User: The target is a phage tail assembly chaperone from Variovorax, possibly just one domain of it. What site does this 93-residue minibinder face?

Target: MARLNLKPNPTFKAKVEIMQPGADSVEVEFVFKHRTRDEMDDFVKSLADMSLEDQVLAVACGWELVDPFNEENVKLLAQSYITAPAAIRDTYVRELIKARQKN

Starting binder: SIMKKVQEALEAAADAVEEGDAEKGYELLKDFIEENKDEITDEVREFLELAAEYVERIDDNDPITDVLRFLGGNVANGVPISNSIKFLRKMLE

The two are predicted to dock like this:
Amino acid sequence: MARLNLKPNPTFKAKVEIMQPGADSVEVEFVFKHRTRDEMDDFVKSLADMSLEDQVLAVACGWELVDPFNEENVKLLAQSYITAPAAIRDTYVRELIKARQKN
Amino acid sequence: SIMKKVQEALEAAADAVEEGDAEKGYELLKDFIEENKDEITDEVREFLELAAEYVERIDDNDPITDVLRFLGGNVANGVPISNSIKFLRKMLE
């Protein structure tokens, strides 16, 4: 019996610019979780209660780095590149919201 | 603190826009800037002016509401104001 998932896999990819101390920035591709309009509303209301690292774990589920994507390595990224959590999350929010707005 | 008041102003503006009154949201931000001009830095004022500009220029309340709440979250999380300014400039491009 074939199994059919009636809801598409809700992820998308986007490149995040990560600043390096004393070097040029790099673009790292992240796999982000799609959120519906209602889910995005809930997410933005919750931000004040979340650390930036937890926000990264809430919006992303993968990256194109050699290290596996998990909580330990997200925390290491945040410790090593202190601006990266904000950059990751800002890219996520911009990608999901900007398509809805009129320029 | 003044930054807590900034967060609260952004959330109040988001509430107004969500209820369908973007003009009230805009006015809340402009009034906050004037009422608190002696307590906020030039950088915070630039940030709030850009947030007000975004509310004024974007024709859809859904993205406006989400952006204002996101910016409130940035303030609450201690994200540098310069990051939020850069975010707004890109959203206005």

Expert: A mostly helical surface where hydrophobic side chains lie among charged ones. Every structure and binding outcome here is computed rather than measured.

User: Assume Pro63Ala is introduced into the binder. Is binding predicted to drop?

Expert: No, it's predicted to stay about level. Alanine still rests against target Gln101, although binder Tyr54, Ile58 and Asp66 lose some packing. The starting design remains the parent sequence, which only an improved candidate replaces.

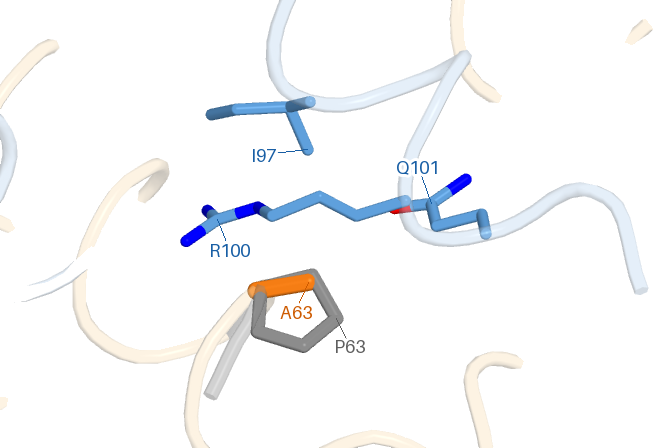
Pro63Ala near target Ile97, Arg100 and Gln101, with the old side chain gray, the new one orange and target residues blue. Only one of the repeated predictions is pictured each time, with dashes for its possible hydrogen bonds; the text goes by what most predictions agree on, which may be fewer bonds.

User: Is Ile58Arg/Ala76Leu likely to strengthen binding?

Expert: No, it probably weakens it greatly. In the parent sequence, loop residue Ile58 meets target Gln101, and Ala76 on helix 4 meets target Ala48. The candidate has no reliable pose, so contacts cannot show which substitution hurts.

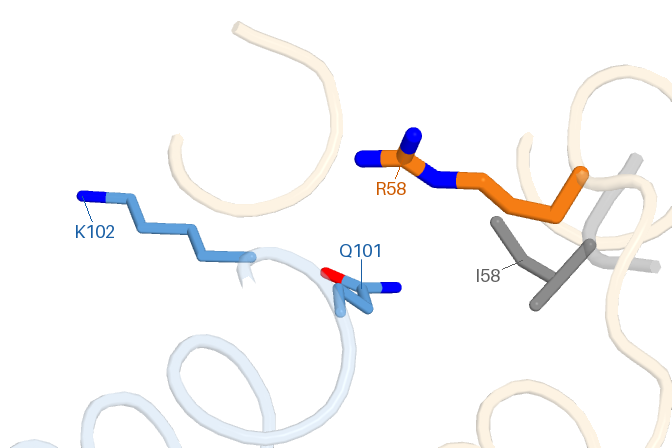
Ile58Arg near target Gln101 and Lys102.

User: Does the Phe70Asp candidate lose affinity?

Expert: Yes, predicted affinity falls sharply. Phe70, on helix 4, lies against target Leu47, Arg89, Asp90 and Val93. No convincing complex emerges with aspartate, which plausibly leaves this patch uncovered and repels target Asp90.

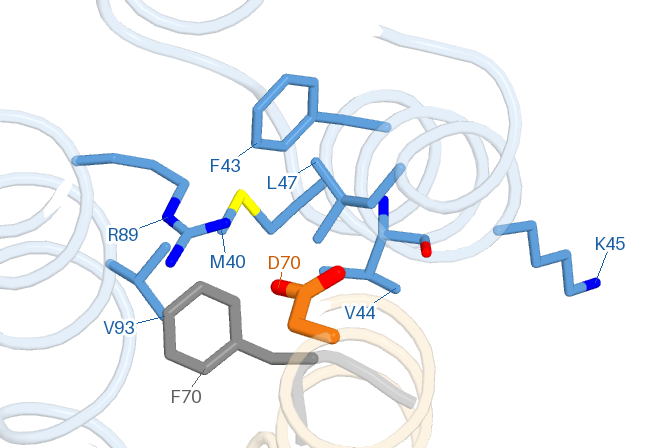
Phe70Asp laid onto the parent sequence's pose, near target Leu47, Arg89 and Val93.

User: Choose one label for Arg69Tyr: beneficial, detrimental, or neutral.

Expert: Beneficial, by a large predicted margin. Both side chains reach from helix 4 to target Val44 and Lys45, but tyrosine removes a positive charge beside that lysine, probably relieving repulsion. This becomes the parent sequence.

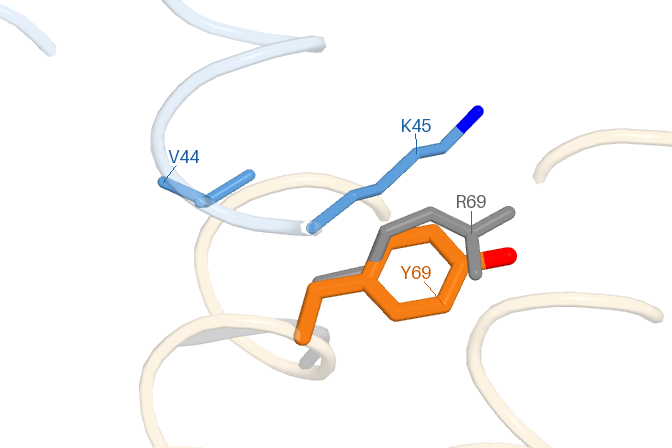
Arg69Tyr near target Val44 and Lys45.

User: Assume Phe87Ile/Met91Gln is introduced. Is binding predicted to drop?

Expert: Yes, it's predicted to drop steeply. On helix 5, Phe87 covers target Val93 and Arg94, while Met91 lies along target Arg94, Ile97 and Lys98. The candidate cannot be placed confidently. Reduced hydrophobic coverage may be responsible, but neither substitution is isolated.

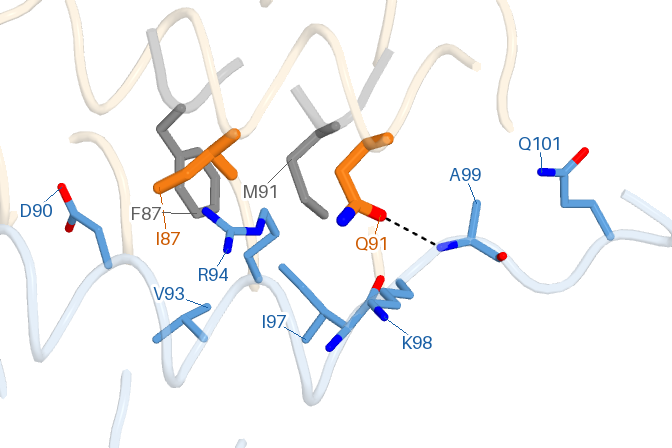
Phe87Ile/Met91Gln near target Val93, Arg94, Ile97 and Lys98.

User: Is Asp62Glu/Met91Gly likely to strengthen binding?

Expert: No, it probably weakens it. Glu62 on helix 4 keeps the salt bridge to target Arg37 and adds one to Arg100. Gly91, however, only grazes target Arg94, giving up methionine's packing. That loss, or glycine's flexibility, may outweigh the added bridge.

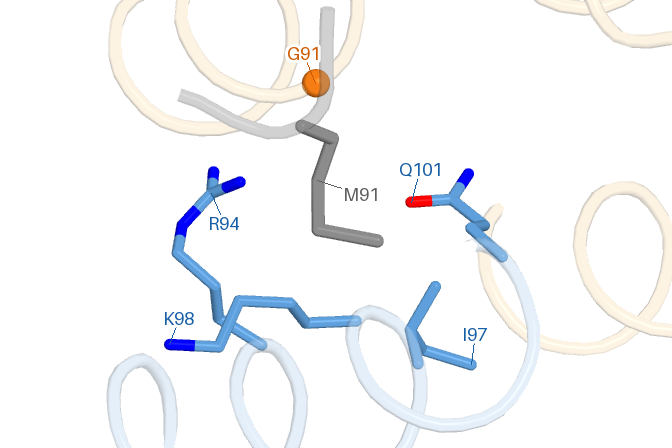
Met91Gly near target Arg94, Ile97, Lys98 and Gln101.

User: Does the Phe87Val candidate lose affinity?

Expert: Yes, a large loss is predicted, with no dependable pose. Valine is hydrophobic, but probably too short to replace the ring against target Val93 and Arg94, and it suits helices less well.

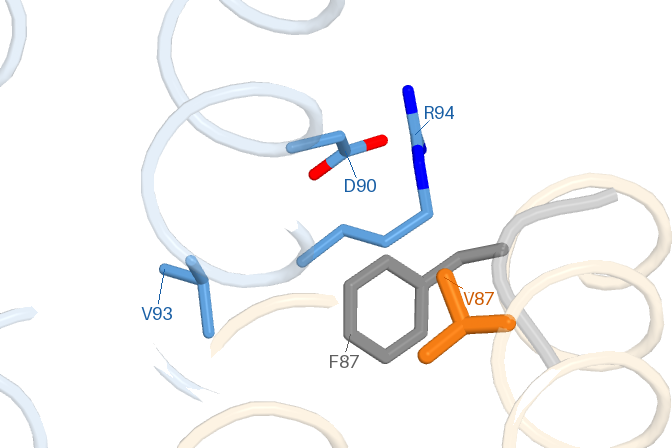
Phe87Val near target Asp90, Val93 and Arg94.

User: Is Pro63His/Lys90Val beneficial, detrimental, or neutral?

Expert: Strongly detrimental in the prediction. His63 spreads onto target Ile97 and Arg100, while binder Asp66 loses its contacts with both, including a salt bridge. Val90 keeps lysine's packing against target Arg94. Histidine may displace Asp66, though either substitution could contribute.

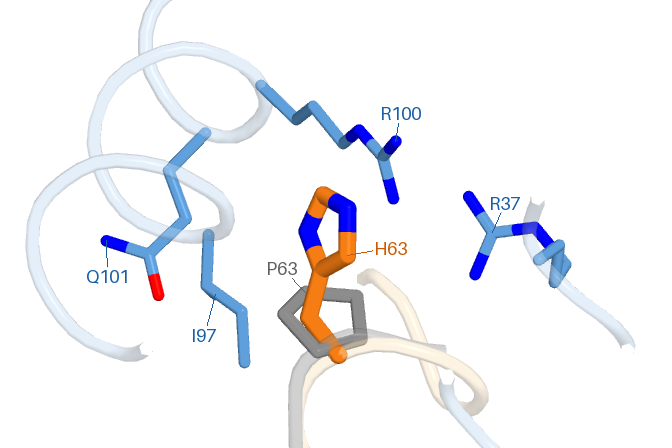
Pro63His near target Arg37, Ile97, Arg100 and Gln101.

User: Assume Asp66Trp/Asn83Gln is introduced. Is binding predicted to drop?

Expert: No, it's predicted to rise. On helix 4, Asp66 sits near the like charge of target Asp41. Tryptophan hydrogen-bonds to that residue instead and extends the packing from target Val44 and Ile97 to Arg37 and Met40, plausibly repaying the lost bridge to Arg100. Gln83 on helix 5 also settles against target Ala86, so both may help. Both enter the parent sequence.

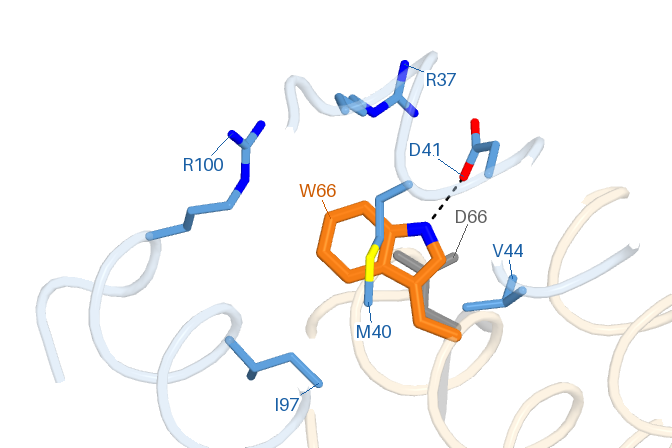
Asp66Trp near target Arg37, Met40, Asp41, Val44 and Ile97.

User: Is Pro63Ala/Asn74Ser likely to strengthen binding?

Expert: Yes, likely. Ala63 eases away from target Ile97 and Gln101, and Ser74 on helix 4 retains the hydrogen bond to target Arg89. Binder Asn77 and Gln83 gain hydrogen bonds to target Gln55 and Asp90, respectively, suggesting that the smaller residues let the binder reseat. Pro63Ala alone is neutral in a different background, so serine's share is uncertain. Both are carried forward.

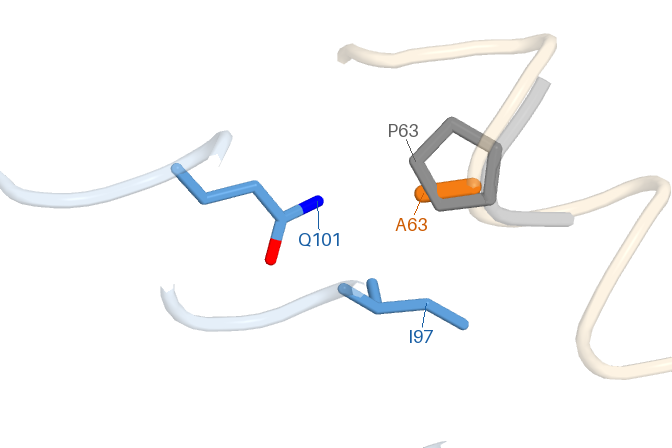
Pro63Ala near target Ile97 and Gln101.

User: Does the Tyr69Arg/Phe70Arg candidate lose affinity?

Expert: Yes, much of its predicted affinity is lost. Arg69 restores the like charge beside target Lys45. Arg70 pairs with target Asp90 but sits near positive Arg89 and abandons Leu47 and Val93. Repulsion and lost packing probably outweigh the salt bridge.

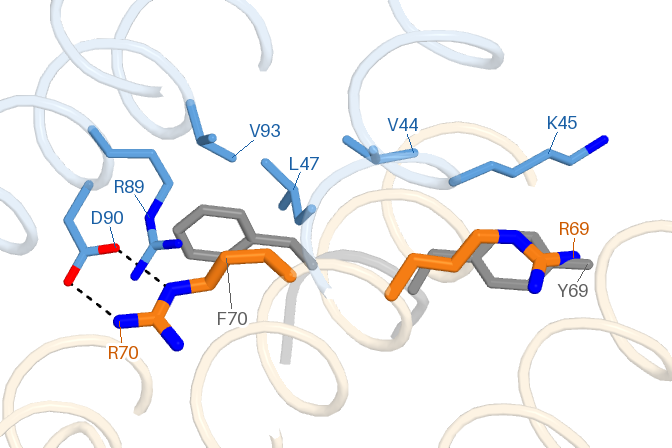
Tyr69Arg/Phe70Arg near target Lys45, Leu47, Arg89, Asp90 and Val93.

User: Choose one label for Tyr54Leu/Gln83Arg: beneficial, detrimental, or neutral.

Expert: Neutral, as modelled. Tyr54 on helix 3 only brushes the target, so leucine probably has little to lose. Arg83 trades a hydrogen bond for a salt bridge with target Asp90 and touches Ala86 and Ala87, while binder Met91 loses packing against target Lys98. The parent sequence stays.

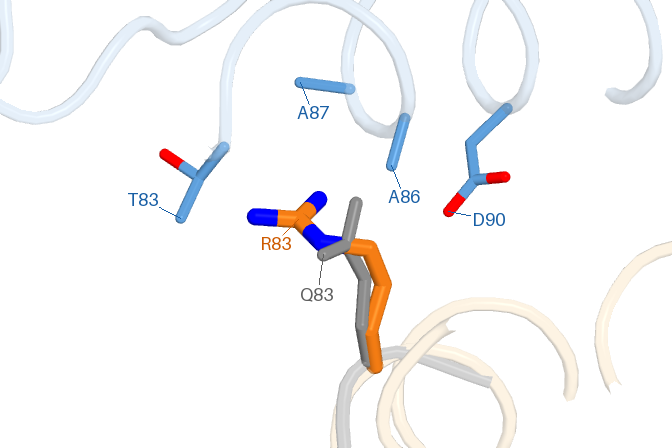
Gln83Arg near target Ala86, Ala87 and Asp90.

User: Assume Met91Tyr is introduced. Is binding predicted to drop?

Expert: Yes, it's predicted to drop. Tyrosine still meets target Arg94 and Ile97 and hydrogen-bonds to the former's backbone, but loses the contacts with target Lys98. Flexible methionine may follow this surface better than a rigid ring.

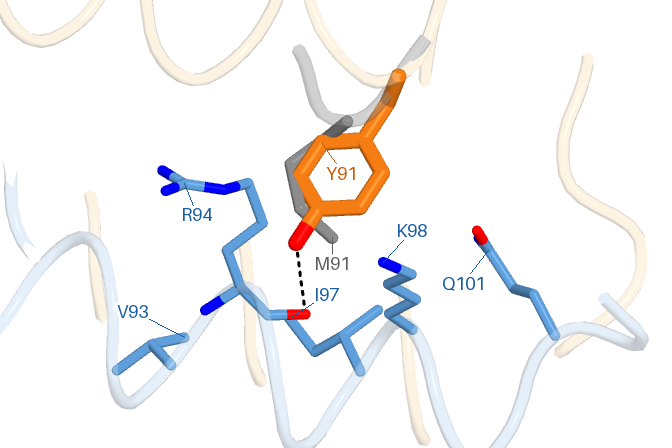
Met91Tyr near target Arg94, Ile97 and Lys98.

User: Is Phe70His/Asn77Asp likely to strengthen binding?

Expert: No, it probably weakens it. His70 keeps phenylalanine's neighbors and adds hydrogen bonds to target Arg89 and Asp90. Asp77 on helix 4, lacking asparagine's donor group, loses the bonds to the target backbone at Leu47 and Met50. That loss or the burial of a more polar ring could be responsible.

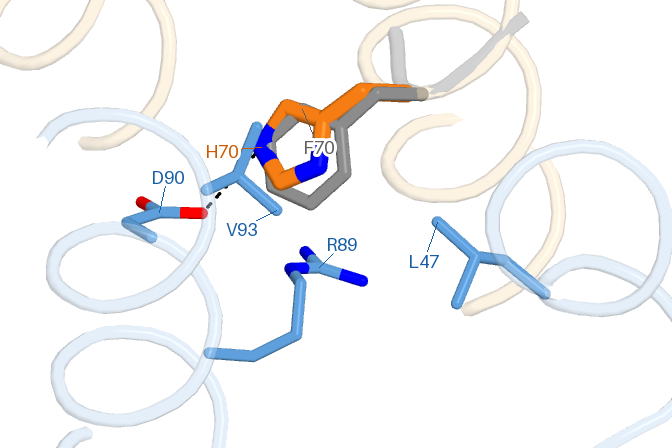
Phe70His near target Leu47, Arg89, Asp90 and Val93.

User: Does the Tyr69Arg/Ser74Asp candidate lose affinity?

Expert: Yes, the computed loss is large. Asp74 forms a salt bridge with target Arg89 but lies near negative Asp90, and Arg69 again faces target Lys45. Binder Asn77 also loses hydrogen bonds. Both like-charge pairings may contribute.

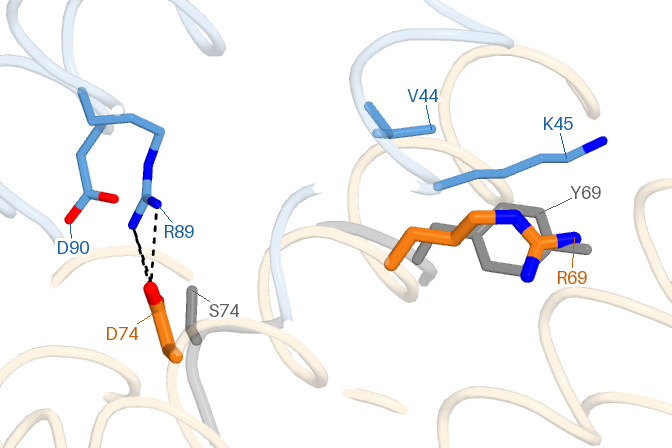
Tyr69Arg/Ser74Asp near target Val44, Lys45, Arg89 and Asp90.

User: Which label fits Gly73Ala: beneficial, detrimental, or neutral?

Expert: Neutral, by prediction. The added methyl on helix 4 rests against target Leu47 and Ala48, which glycine hardly reaches. There seems to be room for it but little reward, so it is not kept.

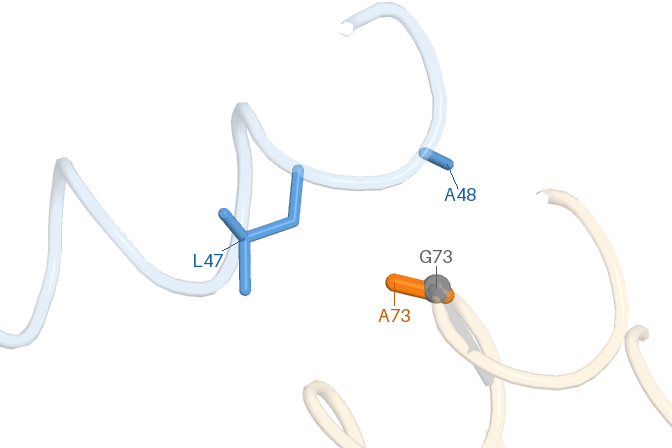
Gly73Ala near target Leu47 and Ala48.

User: Assume Phe70Met is introduced. Is binding predicted to drop?

Expert: No, it's predicted to stay about level. Methionine covers the same target residues, Leu47, Arg89, Asp90 and Val93, suggesting that hydrophobic bulk matters more here than aromaticity. The parent sequence keeps phenylalanine.

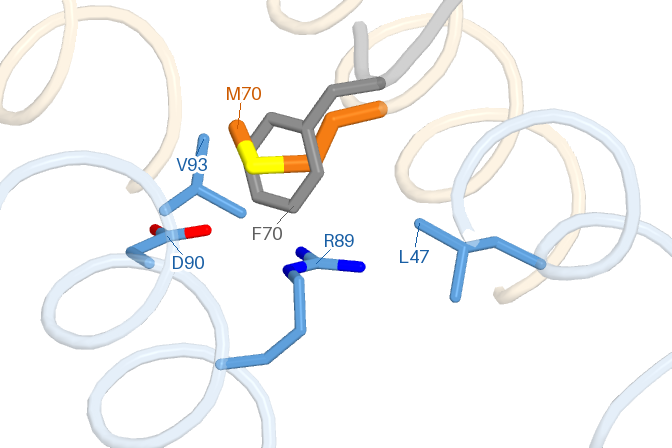
Phe70Met near target Leu47, Arg89, Asp90 and Val93.

User: Which design is best overall?

Expert: The one carrying Pro63Ala/Asp66Trp/Arg69Tyr/Asn74Ser/Asn83Gln, predicted to bind far better than the start, with a confidently modelled interface.

Final binder: SIMKKVQEALEAAADAVEEGDAEKGYELLKDFIEENKDEITDEVREFLELAAEYVERIDDNDAITWVLYFLGGSVANGVPISQSIKFLRKMLE

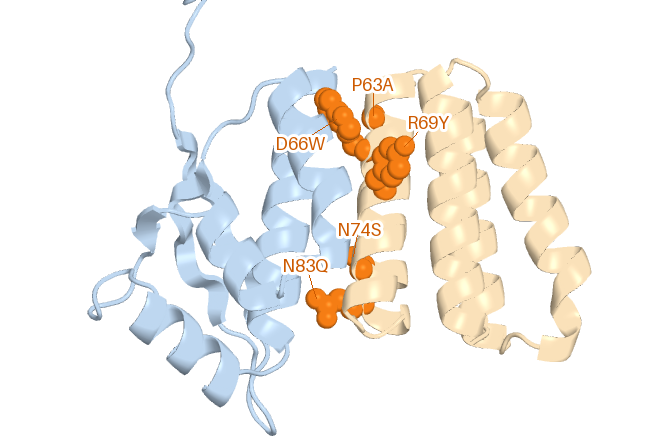
The whole final complex, with the target pale blue, the binder pale orange and side chains that differ from the start as orange spheres.

User: What does this target want from a binder?

Expert: The predictions favor large hydrophobic side chains along binder helices 4 and 5: phenylalanine or methionine at 70 against target Leu47 and Val93, Phe87 over target Val93 and Arg94, and Met91 reaching target Ile97 and Lys98. Uncharged aromatics suit the charged edge, most clearly Tyr69 beside target Lys45, and probably Trp66 beside target Asp41.

Around these, they favor a small residue at binder position 63 and neutral hydrogen-bonding groups at Ser74, Asn77 and Gln83, though that evidence comes from paired substitutions. They disfavor arginine at binder position 69, charge at 70, a short branched side chain at 87 and tyrosine at 91, as well as extra salt bridges that come with nearby like charges or lost hydrophobic packing.